# Antibody interface design against a VapC-family PIN ribonuclease

This site asks a binder to handle two kinds of chemistry at once: a helical surface mixing hydrophobic side chains with a glutamate, and neighbouring loops rich in lysine and arginine. The target is a VapC toxin family PIN domain ribonuclease from the PVC group, and the binder is an antibody Fv.

Target: MVLVDTSIWIDHFRKANGTLASLLEAEAVVIHPFVLGELACGNLSNRKEIIALLHALPSASKAEDDEILLFIERHHLMGRGIGLMDVHLLASCALDVRLLLTRDNGNRHQGRLQVPGADRQAS

Starting design: VH: QVQLQHSGGGLEQPGGSLRISCAASGFRILLWDMSWVRQAPGKGLQWVSTIIAIGGDTHYADSVRGRFTVSRDTSKNMVYLQMNSLRVEDTALYYCVKLLGQDDFWGQGTLVTVSS VL: DIQMTQSPATLSVSPGETVTLSCRASQSVSDDVAWYRHKAGQAPMILVSGASTRASGAPARFSGSGYGTEFTLTITSLQSEDFAVYYCLQDYSDRDTFGQGTKVEVK

In silico complex, binder last:
Amino acid sequence: MVLVDTSIWIDHFRKANGTLASLLEAEAVVIHPFVLGELACGNLSNRKEIIALLHALPSASKAEDDEILLFIERHHLMGRGIGLMDVHLLASCALDVRLLLTRDNGNRHQGRLQVPGADRQAS
Amino acid sequence: QVQLQHSGGGLEQPGGSLRISCAASGFRILLWDMSWVRQAPGKGLQWVSTIIAIGGDTHYADSVRGRFTVSRDTSKNMVYLQMNSLRVEDTALYYCVKLLGQDDFWGQGTLVTVSS
Amino acid sequence: DIQMTQSPATLSVSPGETVTLSCRASQSVSDDVAWYRHKAGQAPMILVSGASTRASGAPARFSGSGYGTEFTLTITSLQSEDFAVYYCLQDYSDRDTFGQGTKVEVK
């Protein structure tokens, strides 16, 4: 199961990301509640249909406040320019033993799969 | 396995209407960008229209905007191109295309002929 | 719309030669260019996407490069099936455009 970052979804709604489309076909995608919320704050065309489809996906486990603080300490995430939402995505992947799909600057049509806690670019 | 089956081609008069269809199997059209591309006799490839995965935004070439409408029925896994106000220059072999970022899949095409 | 201009229009070459085909965009399209081979009587076949990523079904003799406005497709050691028409496509904007094609024919 793969957790998909907000930036991948935004790109996909403009032009399909081939990796995301393949993962959706294989029913291997989970959505984080914060990703859904961030997308819902955006300016979506066909908003009602998009939100309904995203809400039908399996939801990632949300880490608790204490788990987030422990995760930050154990993985030395402080001072790296990483935001709290991104920390939640990484922590949820670690809790559920999942991969994270993020934007790849060298291959925007495919993205990059990564293990939680690896060096991560801000979206 | 991925298949794209075309239907609905044929002969029409200028100013007439025609709907062409593409039946997909082996994948869900909801999850992929689906395009129409055409080739007129003795000419190169021309992109016609695209319907975007999931949200279903539509885009059109200038030469067909306002006359052609791309649509889909995701429950039947069908893509449609409604062609209104047909012109002789719309005569072409029309391909339905499943777009992938690295690979795509093309149907065999259906011929549309517009002549008086 | 973004214009894609291919050169040369026609290329006459022998099997086994290495050829380079060019595609120029009227404005920057980043790396959002694909290359296709189209043989008469067949559907087009994608060779390269993202300017330089070889498609999974494309032979290793095909390679692409470019960024911005200038793009190339290189075919090393031309095979008999490579005598065909080649198209570049930009998918940077919401409205895709093909180049006019380059015909590669046997000398």

Binder residues carry H: or L: for the heavy or light chain, numbered sequentially along each; unprefixed residues belong to the target. All structures and binding outcomes here are predictions from modelled interfaces, not measurements.

Initially, CDR-H1 lies against helical A21, S22, L24 and E25, while CDR-H2 reaches H12, F13, R14, S45, N46 and L53. Light-chain aspartates pair with R14, K15 and R108. Each variant is made from and compared with the working design, the best so far, and its mutations carry forward only if it does better.

## 1. H:L31F and H:W32S

The modelled interface deteriorates sharply, and no reliable pose emerges. In CDR-H1, H:L31 rests on L24 and E25, while H:W32 covers A21 and S22 and hydrogen-bonds to E25. Serine cannot replace the indole's surface and phenylalanine may crowd the helix, but the two effects are not separated.

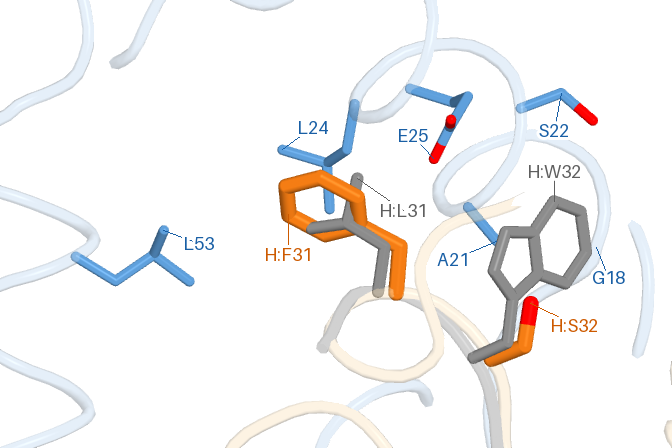
H:L31F and H:W32S near A21, S22, L24 and E25, with old side chains gray, new ones orange and target residues blue. Each close-up shows one of several predicted models, with close polar atoms joined by dashes; the text follows the consensus of the predictions, so the two can differ.

## 2. H:D33I and H:G101N

This pair is predicted to bind much more weakly, with its placement unresolved. H:D33 in CDR-H1 contacts A16 and hydrogen-bonds to its backbone, which an isoleucine side chain cannot do. H:G101 in CDR-H3 grazes G18, where asparagine may lack room.

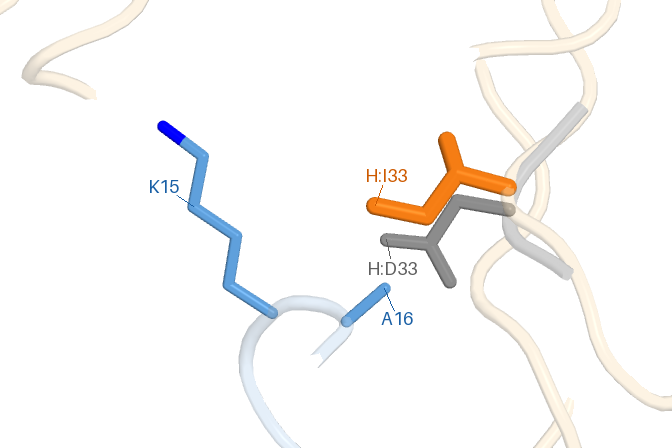
H:D33I beside K15 and A16.

## 3. H:R28L and H:L31S

The variant underperforms in silico and yields no dependable pose. In CDR-H1, H:R28 forms a salt bridge with E25 and hydrogen-bonds to the backbone of L24 and E25. Leucine gives up that side-chain chemistry, while serine at H:31 offers less surface to the same helix. Either loss could matter.

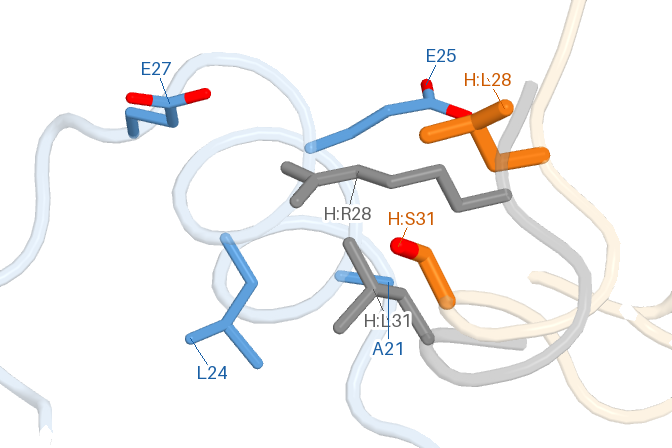
H:R28L and H:L31S with A21, L24, E25 and E27.

## 4. H:D33E

Lengthening this CDR-H1 acid is predicted to be deleterious. Glutamate keeps the A16 contacts and adds packing and a salt bridge with K15, while H:A53 gains contact with H12. These gains do not explain the result; the extra methylene may fit less comfortably against the loop.

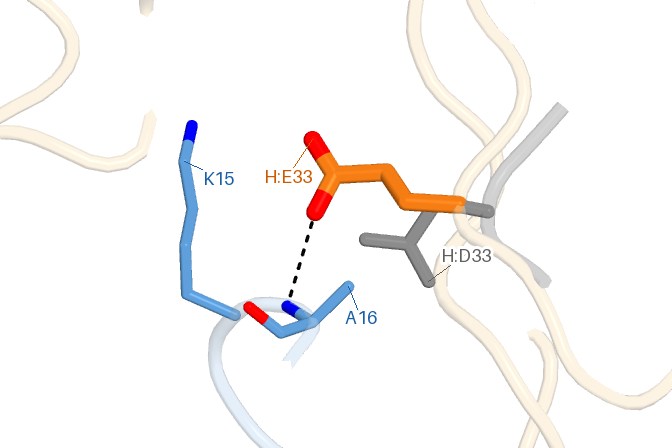
H:D33E next to K15 and A16.

## 5. H:I52L and H:G55P

These CDR-H2 mutations underperform badly in silico, leaving the binding mode uncertain. H:I52 lies against R14, and the backbone of H:G55 hydrogen-bonds to N46. Leucine shifts the side-chain branch, and proline restricts the backbone and removes its amide hydrogen, so either could disturb the loop.

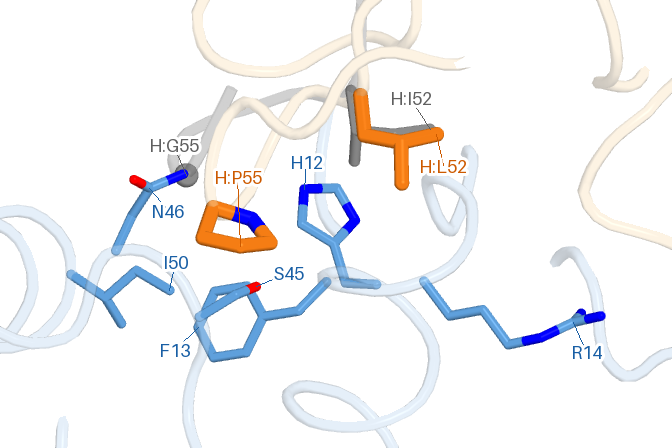
H:I52L and H:G55P laid onto the earlier design's pose, with H12, F13, R14, S45, N46 and I50.

## 6. H:F27K

Predicted binding is far weaker, and the complex cannot be placed reliably. H:F27 only brushes E25, so lysine might seem a natural partner for that acid. However, an aromatic here commonly packs into the antibody itself, and its loss may unsettle CDR-H1.

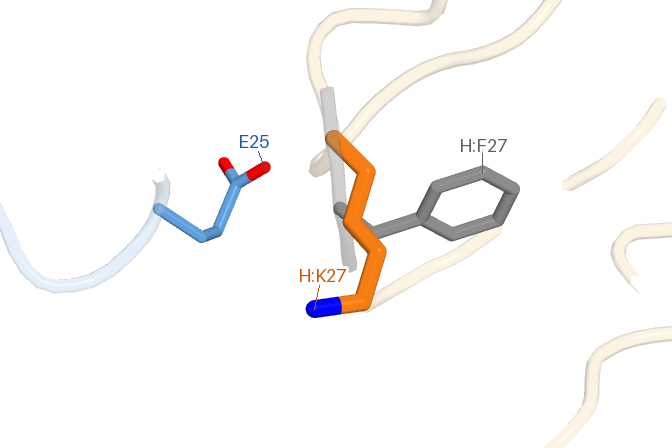
H:F27K near E25.

## 7. H:F27R and H:Q102N

The modelled interface deteriorates severely, with no trustworthy pose. Arginine again replaces the ring near E25 with a positive charge, while asparagine shortens a CDR-H3 residue that just reaches Q110. Variant 6 makes H:27 the likelier cause, without proving it.

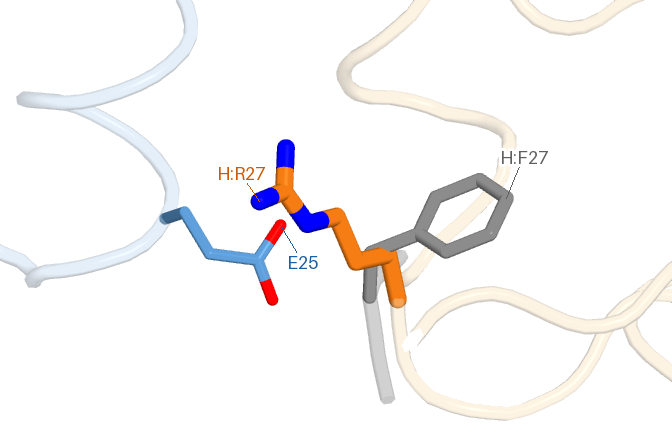
H:F27R near E25.

## 8. L:Y92T and L:S93P

This CDR-L3 pair is predicted to be neutral and is not kept. The original residues make backbone hydrogen bonds to R14 and K15, respectively. Threonine now only skims K15, proline leans on R14, and the L:D94 salt bridge to R14 disappears. Proline packing may compensate, or these polar contacts may contribute little.

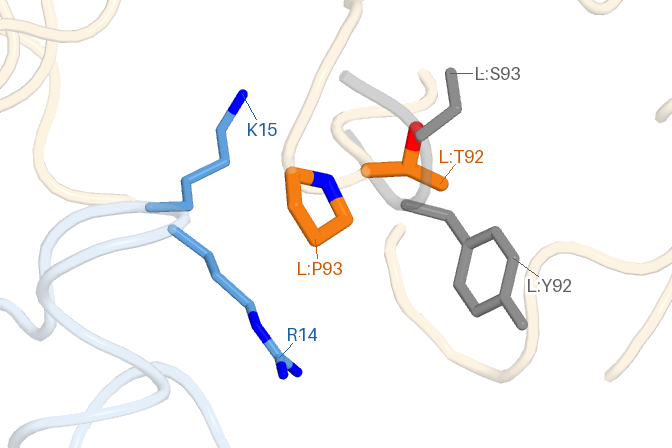
L:Y92T and L:S93P with R14 and K15, the old binder laid onto the new pose.

## 9. H:I29V

The variant outperforms the working design in silico and replaces it. Neither isoleucine nor valine at this CDR-H1 position keeps steady contact with the target, so direct contacts offer no explanation. Trimming one carbon may let the loop settle better while retaining a branched hydrophobic side chain.

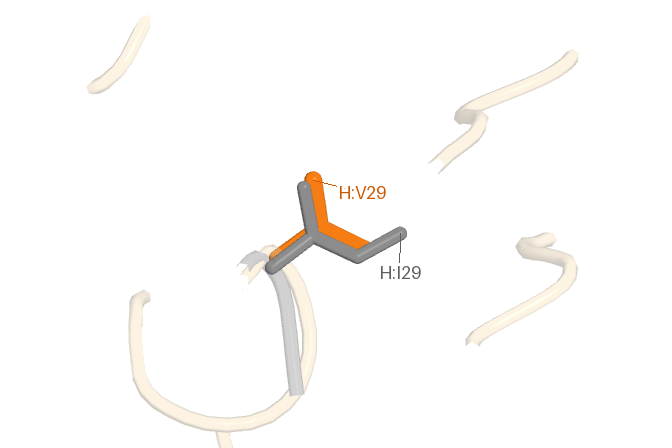
H:I29V, with no target residue close enough to draw.

## 10. L:D91Q and L:S93Q

With these two CDR-L3 glutamines, the design is predicted to bind more weakly. Both positions retain their backbone hydrogen bonds to K15, but L:D94 loses its salt bridge to R14, a loss tolerated in variant 8. Removing a negative charge near basic loops is a plausible cost, as is the added bulk.

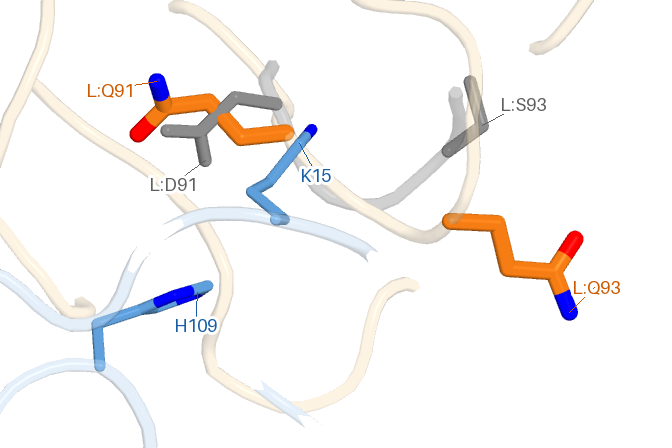
L:D91Q and L:S93Q with K15 and H109.

## 11. H:F27E and H:L31F

The combination is predicted to be strongly deleterious and gives no settled pose. Glutamate replaces the CDR-H1 ring with an acid near E25, and phenylalanine enlarges the residue resting on L24 and E25. Charges of both signs at H:27 now accompany large losses, consistent with a need for the ring, although H:L31F could also contribute.

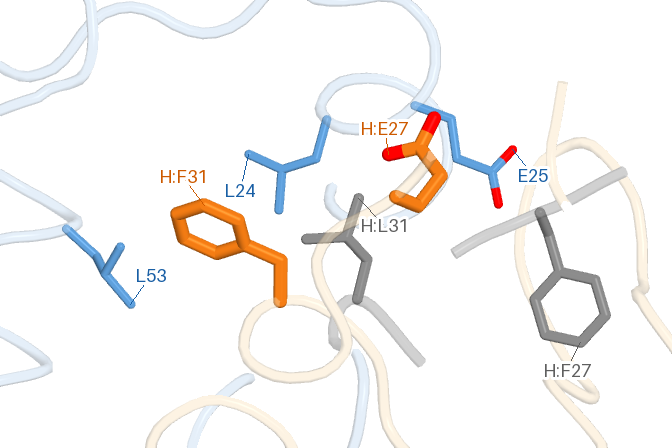
H:F27E and H:L31F beside L24, E25 and L53.

## 12. H:Q102G

The modelled interface is about as good as before, and the mutation is not adopted. This CDR-H3 position loses its faint contact with Q110, and the L:D94 salt bridge to R14 is absent again. Neither interaction appears essential.

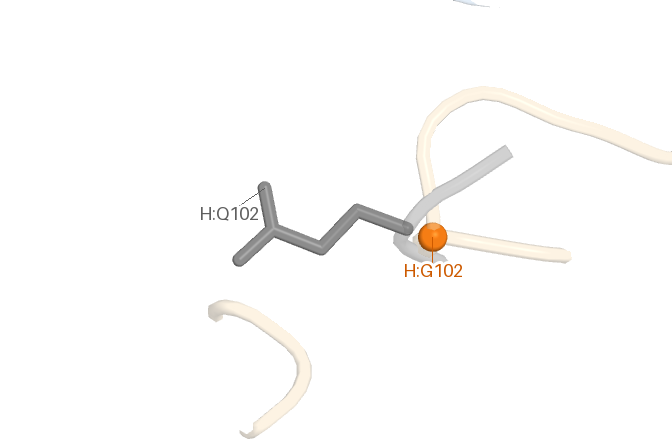
H:Q102G, with no target residue within drawing range.

## 13. H:L30K and H:D33Y

This CDR-H1 pair underperforms in silico. Lysine gives up the slight contact H:L30 makes with L53. Tyrosine goes well beyond aspartate's hold on A16, hydrogen-bonding to the backbone from H12 through K15 and packing against H12, K15 and A16. H:A53 gains H12, but H:I52 and L:D94 both lose R14. The large ring may displace its neighbours, though lysine's share is unknown.

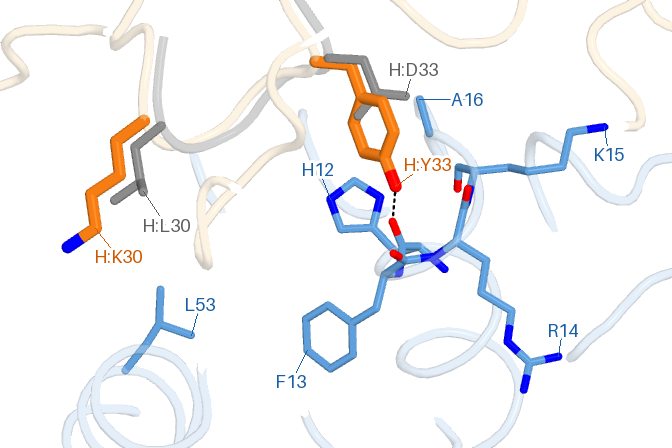
H:L30K and H:D33Y among H12, F13, R14, K15, A16 and L53.

## 14. H:D33G

Removing this side chain weakens predicted binding. Glycine loses the hydrogen bond to A16 and scarcely reaches that residue. H:L31 gains a backbone hydrogen bond to H12 and H:A53 packs against H12, while L:D94 loses R14. Together with the other substitutions here, this suggests that both aspartate's short reach and its carboxylate suit the loop.

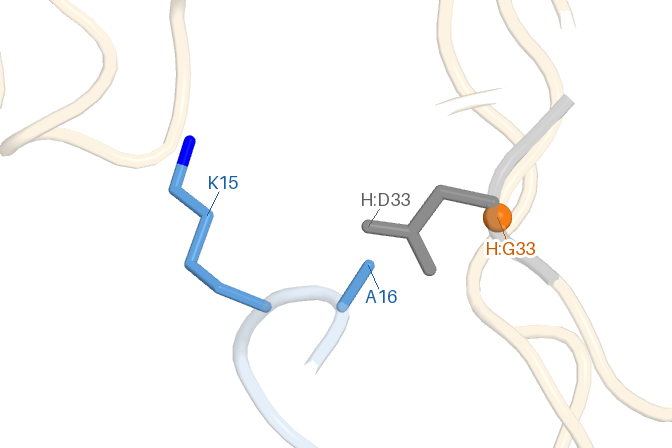
H:D33G beside K15 and A16.

## 15. H:L99N and H:Q102G

The modelled interface improves, and both CDR-H3 mutations enter the working design. H:99 has no persistent target contact before or after, and H:102 loses its light touch on Q110. Elsewhere, L:D91 gains a hydrogen bond to H109. Because H:Q102G alone is neutral, H:L99N probably contributes, alone or jointly with the glycine, perhaps by adjusting how CDR-H3 sits against the light chain.

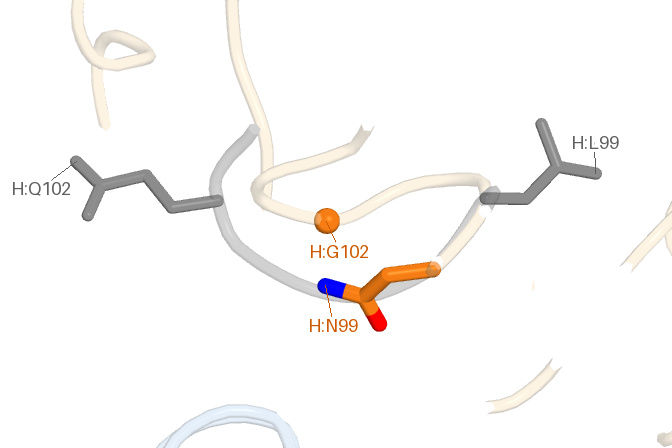
H:L99N and H:Q102G, with no target residue near enough to show.

## 16. H:R28K and H:I52L

The variant is predicted to bind far more weakly. H:R28 by now holds E25 only through a backbone hydrogen bond, which lysine keeps while adding packing. In CDR-H2, leucine only grazes F13 and R14, where isoleucine packs against R14. L:D32 loses its salt bridge to R108, and L:D91 loses its hydrogen bonds to K15 and H109. The whole Fv may have shifted. H:I52L also occurs in variant 5, making it suspect, but it is never tested alone.

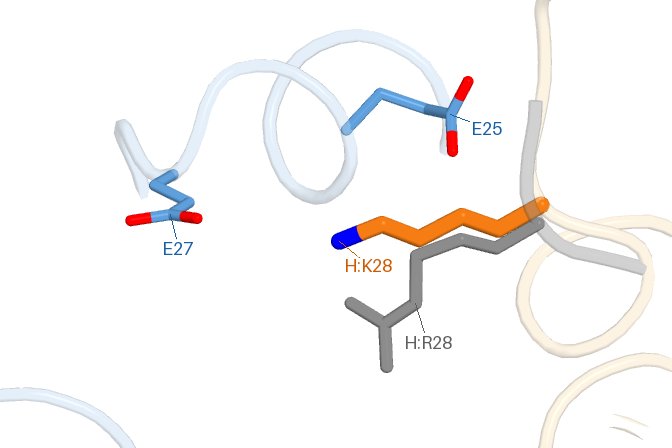
H:R28K near E25 and E27.

## The resulting design

The best design is variant 15, carrying H:I29V, H:L99N and H:Q102G. It greatly outperforms the starting design in silico, and its modelled interface is moderately confident.

Final design: VH: QVQLQHSGGGLEQPGGSLRISCAASGFRVLLWDMSWVRQAPGKGLQWVSTIIAIGGDTHYADSVRGRFTVSRDTSKNMVYLQMNSLRVEDTALYYCVKNLGGDDFWGQGTLVTVSS VL: DIQMTQSPATLSVSPGETVTLSCRASQSVSDDVAWYRHKAGQAPMILVSGASTRASGAPARFSGSGYGTEFTLTITSLQSEDFAVYYCLQDYSDRDTFGQGTKVEVK

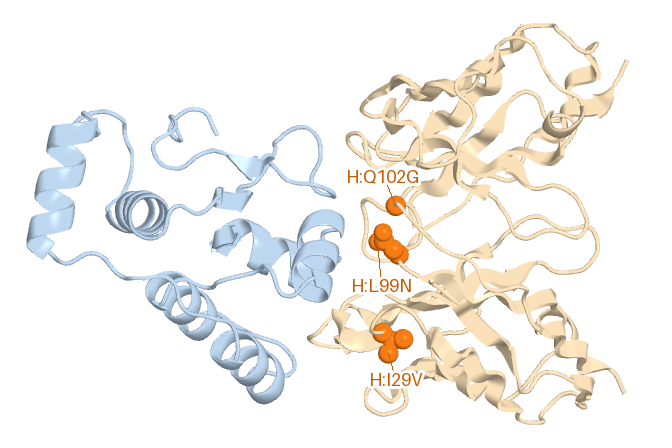
The final complex, with the target pale blue, the binder pale orange and side chains that differ from the start as orange spheres.

## What the predictions favor

On the helices, the predictions favor aliphatic H:L31 against L24 and E25, and aromatic H:W32 across A21 and S22 with a hydrogen bond to E25. H:R28 adds a backbone bond to E25. In CDR-H2, branched hydrophobic H:I52 meets R14 and H:I54 meets F13 and L53, while H:G55 and H:D57 hydrogen-bond to N46 and S45. Support for these residues comes from paired mutations or modelled contacts alone.

The loops favor short acids: H:D33 at the A16 backbone, L:D32 at R108, L:D96 at K15, and L:D91 at H109, with backbone bonds to K15 and R108. L:92, L:93 and H:102 appear more tolerant.

The predictions argue against charge in place of H:F27, against lengthening or removing the H:D33 side chain, and, less certainly, against H:L31F and H:I52L. Extra contacts alone do not ensure tighter predicted binding. The gains come from modest changes at positions with little or no target contact, which may help the loops present the contact residues they already have.